The target is haloacid dehalogenase domain protein hydrolase type 3 from Pelosinus fermentans.

Target sequence: MLNMEAYRLKKVIAVGDFENDIEMLQLADCGVAPANAQEDVKKIADRVSVSNDDDVIHDIIYRIMPTLL

Starting nanobody, numbered sequentially rather than by an antibody scheme: QVQLVETGGGLVQAGGSLRLSCATSGFTFGTIFTGWYRQAPGKERELVASISRDGSTIYADSVKGRFTISRDNAKNTISLEMNSLKPDDTAVYYCNILLLPGGLAFNWGQGTQVTVSS

Predicted starting complex, target first:
């Protein structure tokens, strides 16, 4: 029996800011749009973060991750 | 496939010390952050400490000066050295990682219980 529990433990946060990212954001366990993303992208994301990629990762680690199951 | 195994928790008296370890299996490339979170009963999970790829660290204000996060890339482990423990530090401690490529991957395991008695 291979490690079925490890197979189920991986969850994905996707970050996207343009229309071509919408499918990826919807498929992820948590879709995150930066604040400067297109309005349609922000509307479909699970969370909206700050602008700037470096600031987005910090926001994910500090604010968003603690709220995820 | 990433697995996270937290160890080192236990019962300790206030003022004591513990060292938590988090071993990862599978992936060393693509890791951009690793860190420790904790959750006390009835409270929200909170970031305790993290260490980035370049070695930069972040600590919660409540643990700064008492806790030290470190990483051993050769052993693929991260550790949390906890000194001057207080009853308020009682919680389940979880490690977590963020990976590239293909998005940011994370998981929550069972954690390791730390109990600080007065």
């Amino acid at each position: 029996m291979l490690n079925m529990e490890a197979y189920r433990l991986k969850k994905v946060i996707a970050v996207g800011d343009f229309e071509n990212d919408i499918e990826m954001l919807q498929l992820a366990d948590c879709g995150v749009a930066p604040a400067n993303a297109q309005e349609d992208v922000k509307k479909i994301a699970d969370r909206v973060s700050v602008s700037n990629d470096d600031d987005v990762i910090h926001d994910i680690i500090y604010r968003i991750m603690p709220t995820l199951l | 496939q990433v697995q996270l195994v937290e160890t080192g928790g236990g019962l300790v008296q206030a003022g004591g010390s513990l060292r938590l370890s988090c071993a990862t299996s599978g992936f060393t490339f693509g890791t951009i952050f690793t860190g420790w979170y904790r959750q006390a009963p009835g409270k929200e999970r909170e970031l305790v400490a993290s260490i980035s790829r370049d070695g930069s660290t972040i600590y919660a204000d409540s643990v700064k000066g008492r806790f030290t996060i470190s990483r051993d890339n050769a052993k693929n482990t991260i550790s949390l050295e906890m000194n001057s423990l207080k009853p308020d530090d009682t919680a389940v401690y979880y490690c977590n990682i963020l990976l590239l490529p293909g998005g940011l991957a994370f998981n929550w395991g069972q954690g390791t219980q730390v109990t600080v008695s007065s």

All structures and binding outcomes here are computed predictions, and none comes from an assay.

## Step 1

How does the starting nanobody fare with I58V+L104G+A105H?

It comes out behind in the prediction. The replacements trim two hydrophobic side chains in CDR2 and CDR3 and add a histidine, but neither design settles reliably on the target, so contacts cannot explain the difference. The starting nanobody remains the parent, the best design so far.

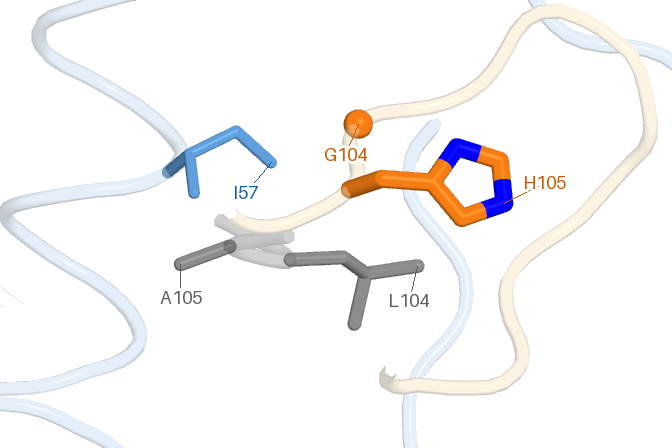
L104G and A105H near target I57, with the old binder laid onto the new pose; old side chains are gray, new ones orange and target residues blue. Throughout, dashed lines are the polar contacts of just the one model drawn; the discussion ignores those that don't recur across predictions.

## Step 2

What does N96S+L98F+G103S do in CDR3?

It is predicted to be tolerated, ranking about level with the parent. Two serines and an aromatic ring leave the binding position as uncertain as before, and they are not kept.

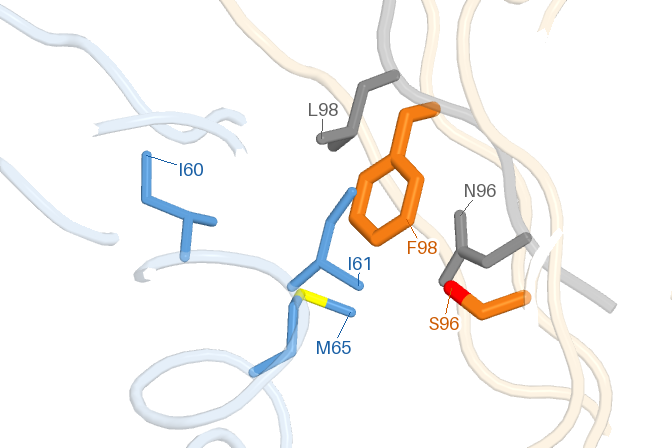
L98F and N96S with target I60, I61 and M65.

## Step 3

Where does I58H+A105Q+F106E rank?

It ranks worse. Three nonpolar side chains become polar or charged, but with no dependable placement before or after, the loss cannot be traced to any contact.

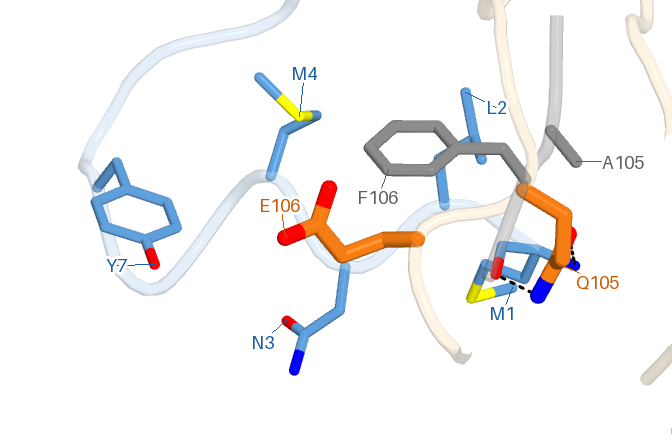
F106E and A105Q near target M1 to M4 and Y7, with the old binder laid onto the new pose.

## Step 4

What follows from I32L+S50D+G103D+F106L, spread over all three CDRs?

Predicted affinity is lower. The variant gains two acidic groups and loses an aromatic ring, and its position on the target is still unresolved. The parent stays.

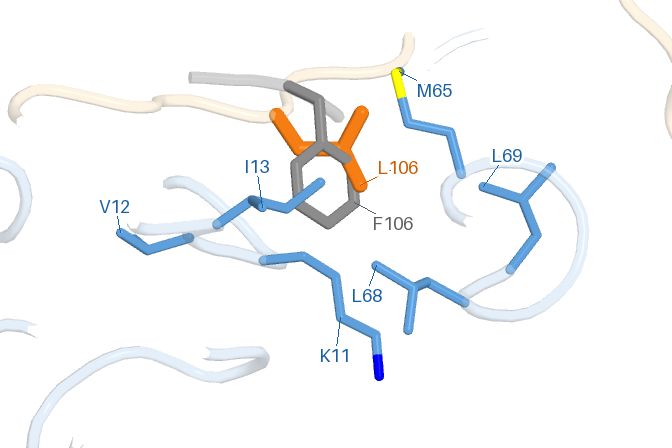
F106L with target K11, I13, M65 and L68.

## Step 5

How does G30S+I32L+F33Y+P101D compare with the parent?

It brings a large predicted gain and becomes the new parent. A defined binding position appears for the first time. In CDR1, Y33 rests against the target's helical I57 and I61, while S30 and L32 make no lasting contact. In CDR3, D101 forms a salt bridge with target K10.

Unchanged residues now have clear roles too. Binder L104 and F106 make backbone hydrogen bonds with target I13 and K11, much as neighboring strands pair in a sheet, and their side chains cover hydrophobic surface. Tyrosine suits the two isoleucines because its ring offers a broad nonpolar face, although phenylalanine has that too. The gain belongs to the four replacements together.

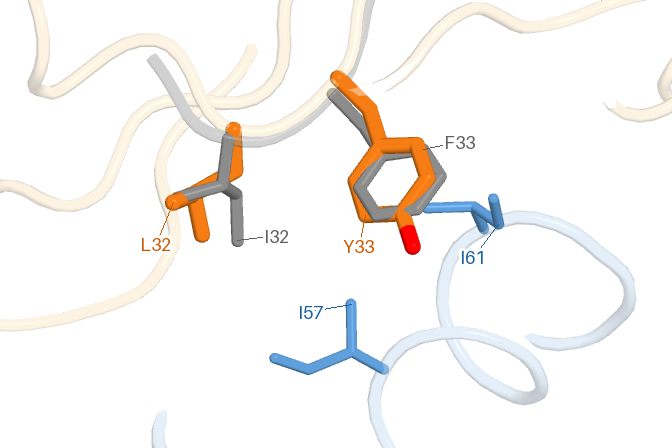
F33Y and I32L with target I57 and I61.

## Step 6

What is the effect of Y33F+I58T+A105P+F106H?

It is predicted to be very damaging, and the defined placement is lost. In the parent, I58 lies against target H58, A105 against K10, and F106 against K11, I13, M65 and L68. Histidine is a more polar partner for that largely hydrophobic patch, and proline may distort the adjoining backbone pairing. Removing the hydroxyl of binder Y33 could also matter, though it has no identified hydrogen bond to the target.

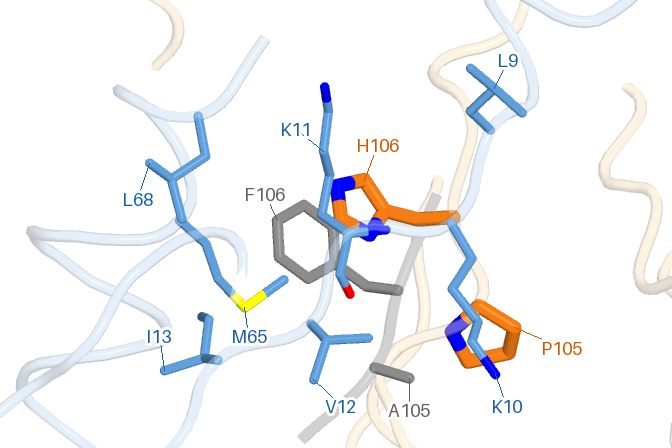
F106H and A105P with target K10, K11, I13, M65 and L68, the variant laid onto the parent's pose.

## Step 7

How does CDR3 take L104Y+A105E+N107Q?

Predicted affinity is about unchanged, so the parent is kept. Y104 preserves the backbone bond and packing with target I13, and reaches V15 and I57 in place of I60. E105 forms a salt bridge with target K10 as binder D101 loses its own, and Q107 gives up a faint contact with target L9 and K10.

Binder Y37, N96 and W108 gain packing against target M65, while binder R45 leaves target L69. These exchanges may roughly cancel.

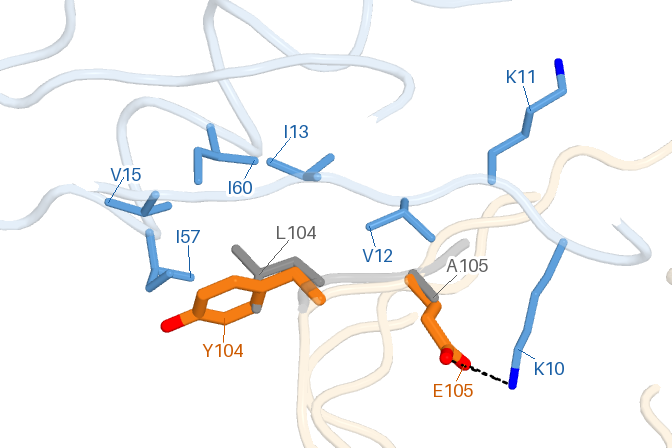
L104Y and A105E with target K10, I13, V15, I57 and I60.

## Step 8

What happens with Y33L+G103A+L104I+F106V?

The variant falls far behind in the prediction and has no reliable placement. All four new side chains are nonpolar, so hydrophobicity alone seems insufficient. Two rings are gone: one that covered target I57 and I61, and one that reached M65 and L68. Isoleucine also branches closer to the backbone than leucine does, which may alter the fit at target I13.

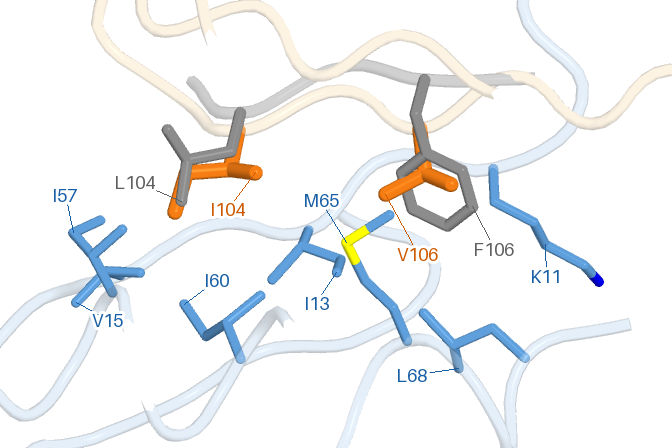
F106V and L104I with target K11, I13, I60, M65 and L68.

## Step 9

Which way does I58T+D101N+G103E+N107S move the design?

It ranks much worse. T58 trades packing on target H58 for a hydrogen bond to Y62. Neutral N101 only grazes target K10, without the salt bridge. E103 lies against target V12, where the glycine had just brushed I13, and S107 loses a marginal contact. An acid beside a valine may be costly, since charged groups prefer water, but no single cause is isolated.

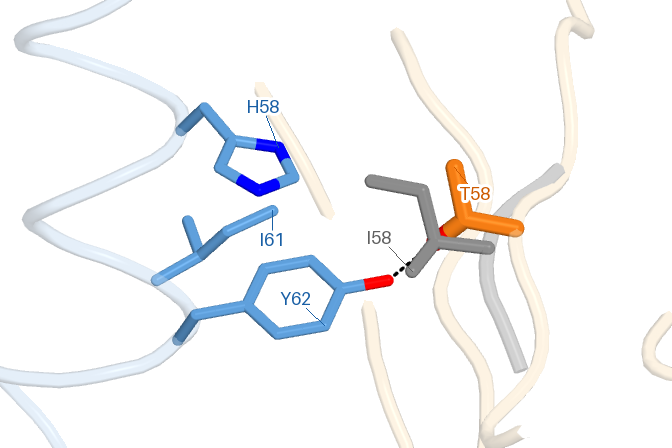
I58T with target H58, I61 and Y62.

## Step 10

What does the prediction make of S50T+G103I+L104N+F106I?

A large loss results, and the binder shifts. I103 takes over the backbone bond to target I13, N104 moves to K10, and I106 moves to R8 and K10, abandoning the phenylalanine's hydrophobic patch and its bond to K11. T50, like the serine, hardly meets target I61.

The binder's N-terminus gains contacts with target Y7 and R8, but binder R45, D101 and A105 lose theirs. CDR3 appears to have slipped along the target strand into a less favorable alignment.

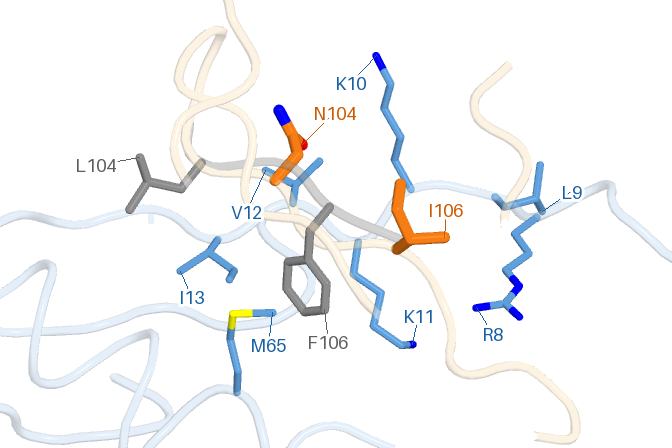
F106I and L104N with target R8, K10, K11, I13 and M65.

## Step 11

How does S30G+L32I+G103L perform?

Predicted affinity is much lower. The first two replacements restore starting residues: G30 still has no lasting contact, and I32 just brushes target I57. L103 adds packing against target V12 and M24, yet the binder's framework loses contacts, L47 with target I61, and R45 and W108 with target L69. Bulk at binder position 103 may tilt the framework away, though the CDR1 reversions could also contribute.

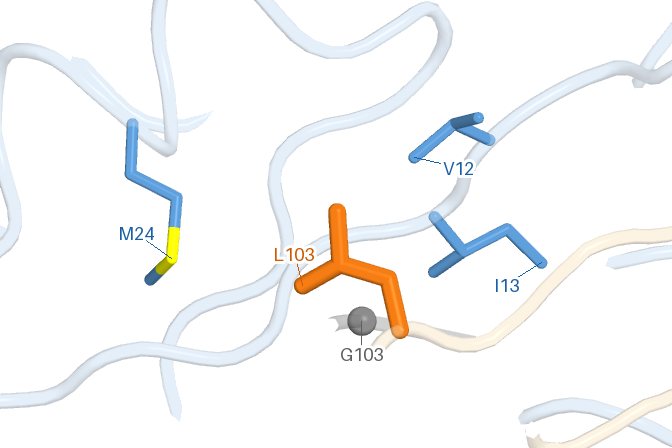
G103L with target V12, I13 and M24.

## Step 12

What comes of N96D+L104Y+N107P?

This set is predicted to be severely damaging, leaving no trustworthy placement. Y104 was accommodated in step 7, which points toward its companions. D96 puts a charge where asparagine grazed target M65. P107 replaces a residue with only faint contacts, but may constrain the backbone beside binder F106.

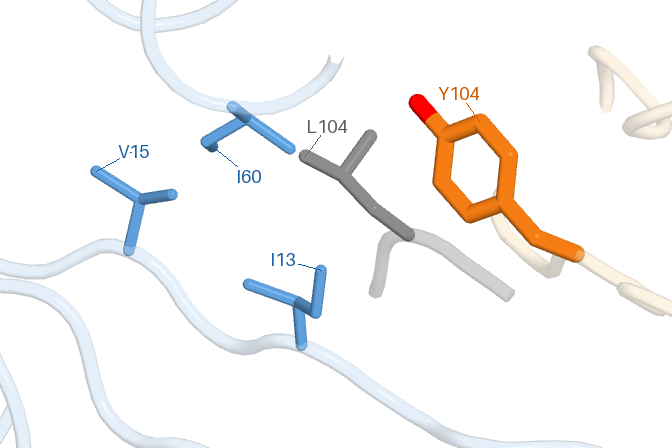
L104Y with target I13, V15 and I60, the variant laid onto the parent's pose.

## Step 13

Where do the neighboring replacements L104I+A105G+F106D leave the design?

They leave it far behind in the prediction, without a settled position. This stretch pairs with target K11 and I13 in the parent. Glycine probably loosens it and removes the side chain that met target K10, while aspartate is a poor chemical match for target I13, M65 and L68.

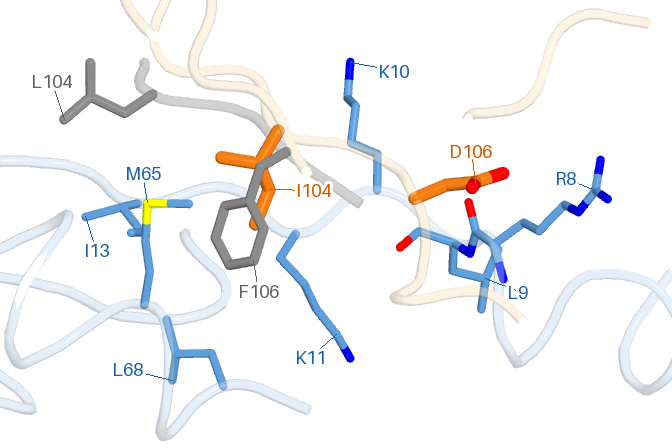
L104I and F106D with target K11, I13, M65 and L68, the variant laid onto the parent's pose.

## Step 14

How does Y33T+S50V+L98I rank?

It ranks far worse, and its placement becomes uncertain. All three positions face the target's helical surface: Y33 at I57 and I61, S50 lightly at I61, and L98 at M65. Threonine keeps a hydroxyl but lacks tyrosine's reach, and the new side chains, all branched near the backbone, may fit this surface poorly.

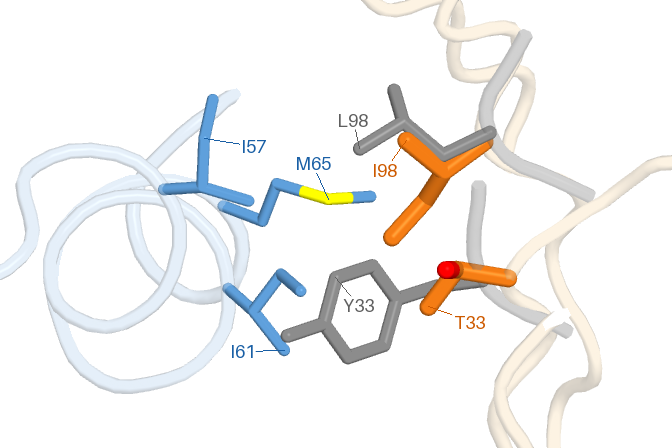
L98I and Y33T with target I57, I61 and M65.

## Step 15

What is the outcome of Y33L+L98I+G103R?

The predicted loss is large, with no dependable binding position. The residues that covered target I57, I61 and M65 change shape again, and a long, charged arginine replaces the glycine near target I13. Sharing L98I with step 14 does not establish that replacement as the cause, because both variants also lose binder Y33.

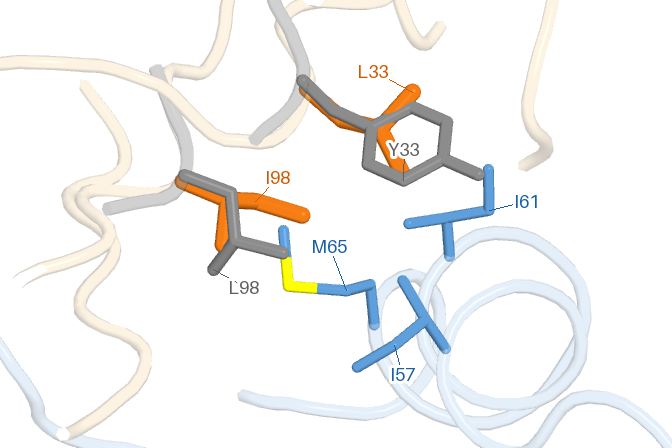
Y33L and L98I with target I57, I61 and M65.

## Step 16

What does L99I+L100E+A105V do to the parent?

It comes out ahead in the prediction and becomes the new parent. Binder positions 99 and 100 have no lasting target contact before or after. V105 lies against target K10, as alanine did, and binder D101 loses its salt bridge to that lysine, so the bridge appears dispensable.

Valine favors an extended backbone and may steady the strand pairing, while glutamate may suit an exposed position better than leucine. Both ideas are inferences, since the contacts do not explain the gain.

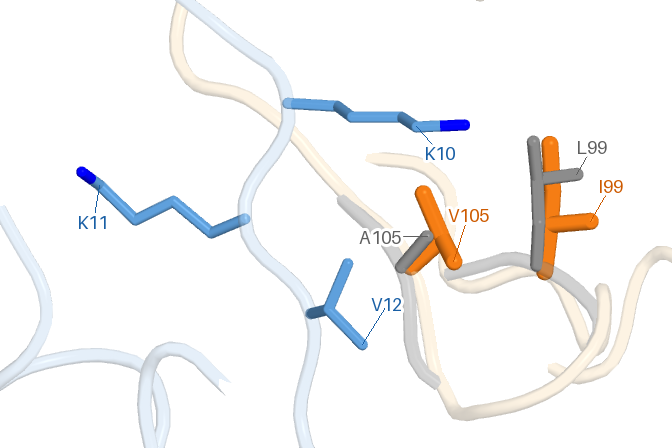
A105V and L99I with target K10, K11 and V12.

## Step 17

How does S50T+L104T+V105I+N107G fare?

Predicted affinity drops sharply, and the placement is no longer reliable. Binder S50 and N107 made only faint contacts, whereas L104 and V105 packed against target I13 and K10. Threonine offers I13 less nonpolar surface than leucine, and a glycine just past binder F106 may loosen the paired segment.

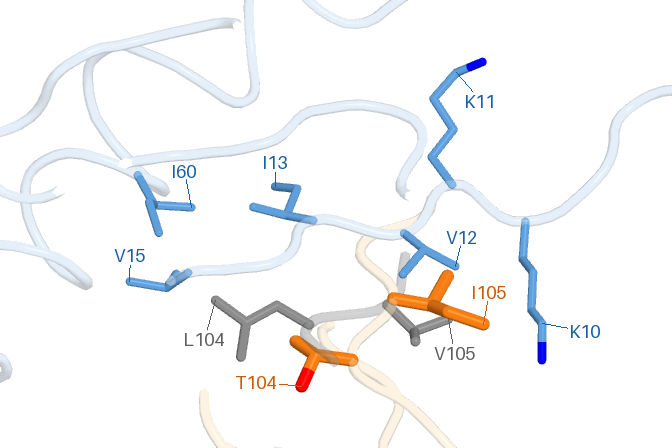
L104T and V105I with target K10, K11 and I13, the variant laid onto the parent's pose.

## Step 18

What is the result of I58F+L98F+F106Y?

The variant ranks much worse. F58 moves from target H58 to Y62, F98 adds target I61 to its contact with M65, and Y106 keeps the phenylalanine's partners and backbone bond. Binder Y37 and W108 gain packing on target M65, while binder R45 exchanges packing on target L69 for a hydrogen bond to the L68 backbone.

These contacts do not account for so large a predicted loss. The bigger rings may crowd the interface, or the new hydroxyl may sit poorly among nonpolar residues.

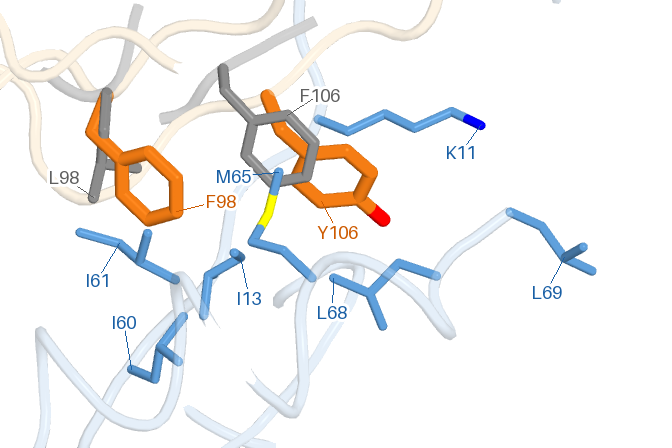
F106Y and L98F with target K11, I13, I61, M65 and L68.

## Step 19

What happens with I58V+L104V+F106L?

It is predicted to be highly damaging and loses its defined placement. Each side chain stays hydrophobic but shrinks, plausibly leaving gaps at target H58, at I13, and across the patch that includes M65 and L68. The parent is retained.

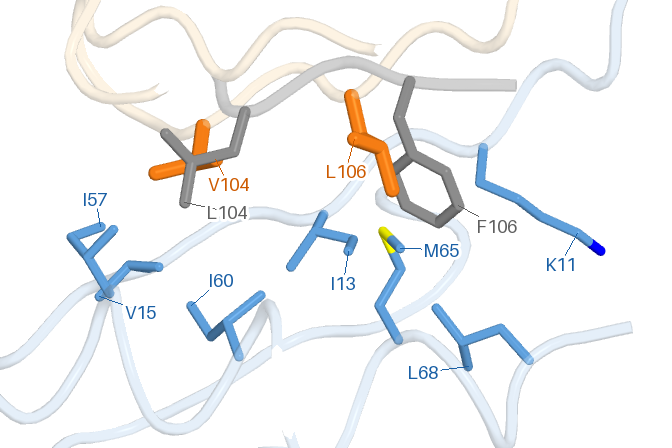
F106L and L104V with target K11, I13, M65 and L68.

## The resulting design

The best design overall is the one from step 16, which carries G30S+I32L+F33Y+P101D and L99I+L100E+A105V. It ranks far better than the starting nanobody, and its predicted interface is moderately confident.

Final sequence: QVQLVETGGGLVQAGGSLRLSCATSGFTFSTLYTGWYRQAPGKERELVASISRDGSTIYADSVKGRFTISRDNAKNTISLEMNSLKPDDTAVYYCNILIEDGGLVFNWGQGTQVTVSS

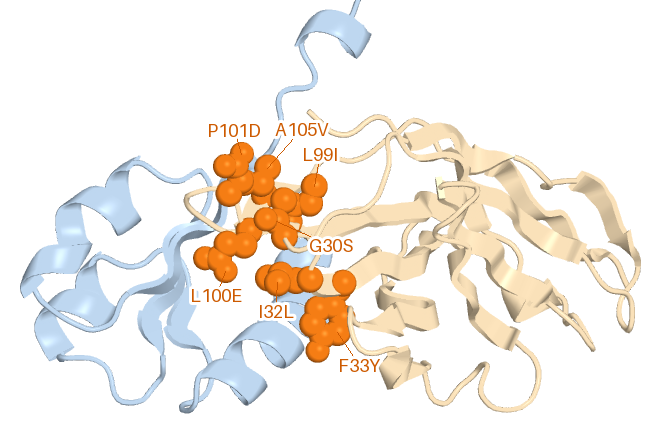
The final complex, with the target pale blue, the binder pale orange and side chains that differ from the start as orange spheres.

## What this target wants

The predictions favor a CDR3 that pairs with the target's strand, through backbone bonds from binder L104 to I13 and from binder F106 to K11. Position 104 suits leucine, with tyrosine tolerated in one combination. Position 105 suits valine against target K10, and a salt bridge there appears optional. Position 106 suits phenylalanine, spanning target K11, I13, M65 and L68.

On the target's helical surface, the favored binder residues are tyrosine at 33 against I57 and I61, isoleucine at 58 against H58, and leucine at 98 against M65. The framework completes the interface. Binder L47 packs on target I61 and Y62, binder R45 on P66 and L69, and binder Y37 on P66. Binder Y37 and W108 also hydrogen-bond to the target backbone at I61 and L68, respectively.

The predictions disfavor variants that replace binder Y33 or F106, shorten L104, enlarge G103, or put proline or glycine at 105 or 107. These replacements always came with others, so each warning is provisional. Overall, the predictions favor well-fitting hydrophobic side chains around an intact backbone pairing, rather than simply more contacts.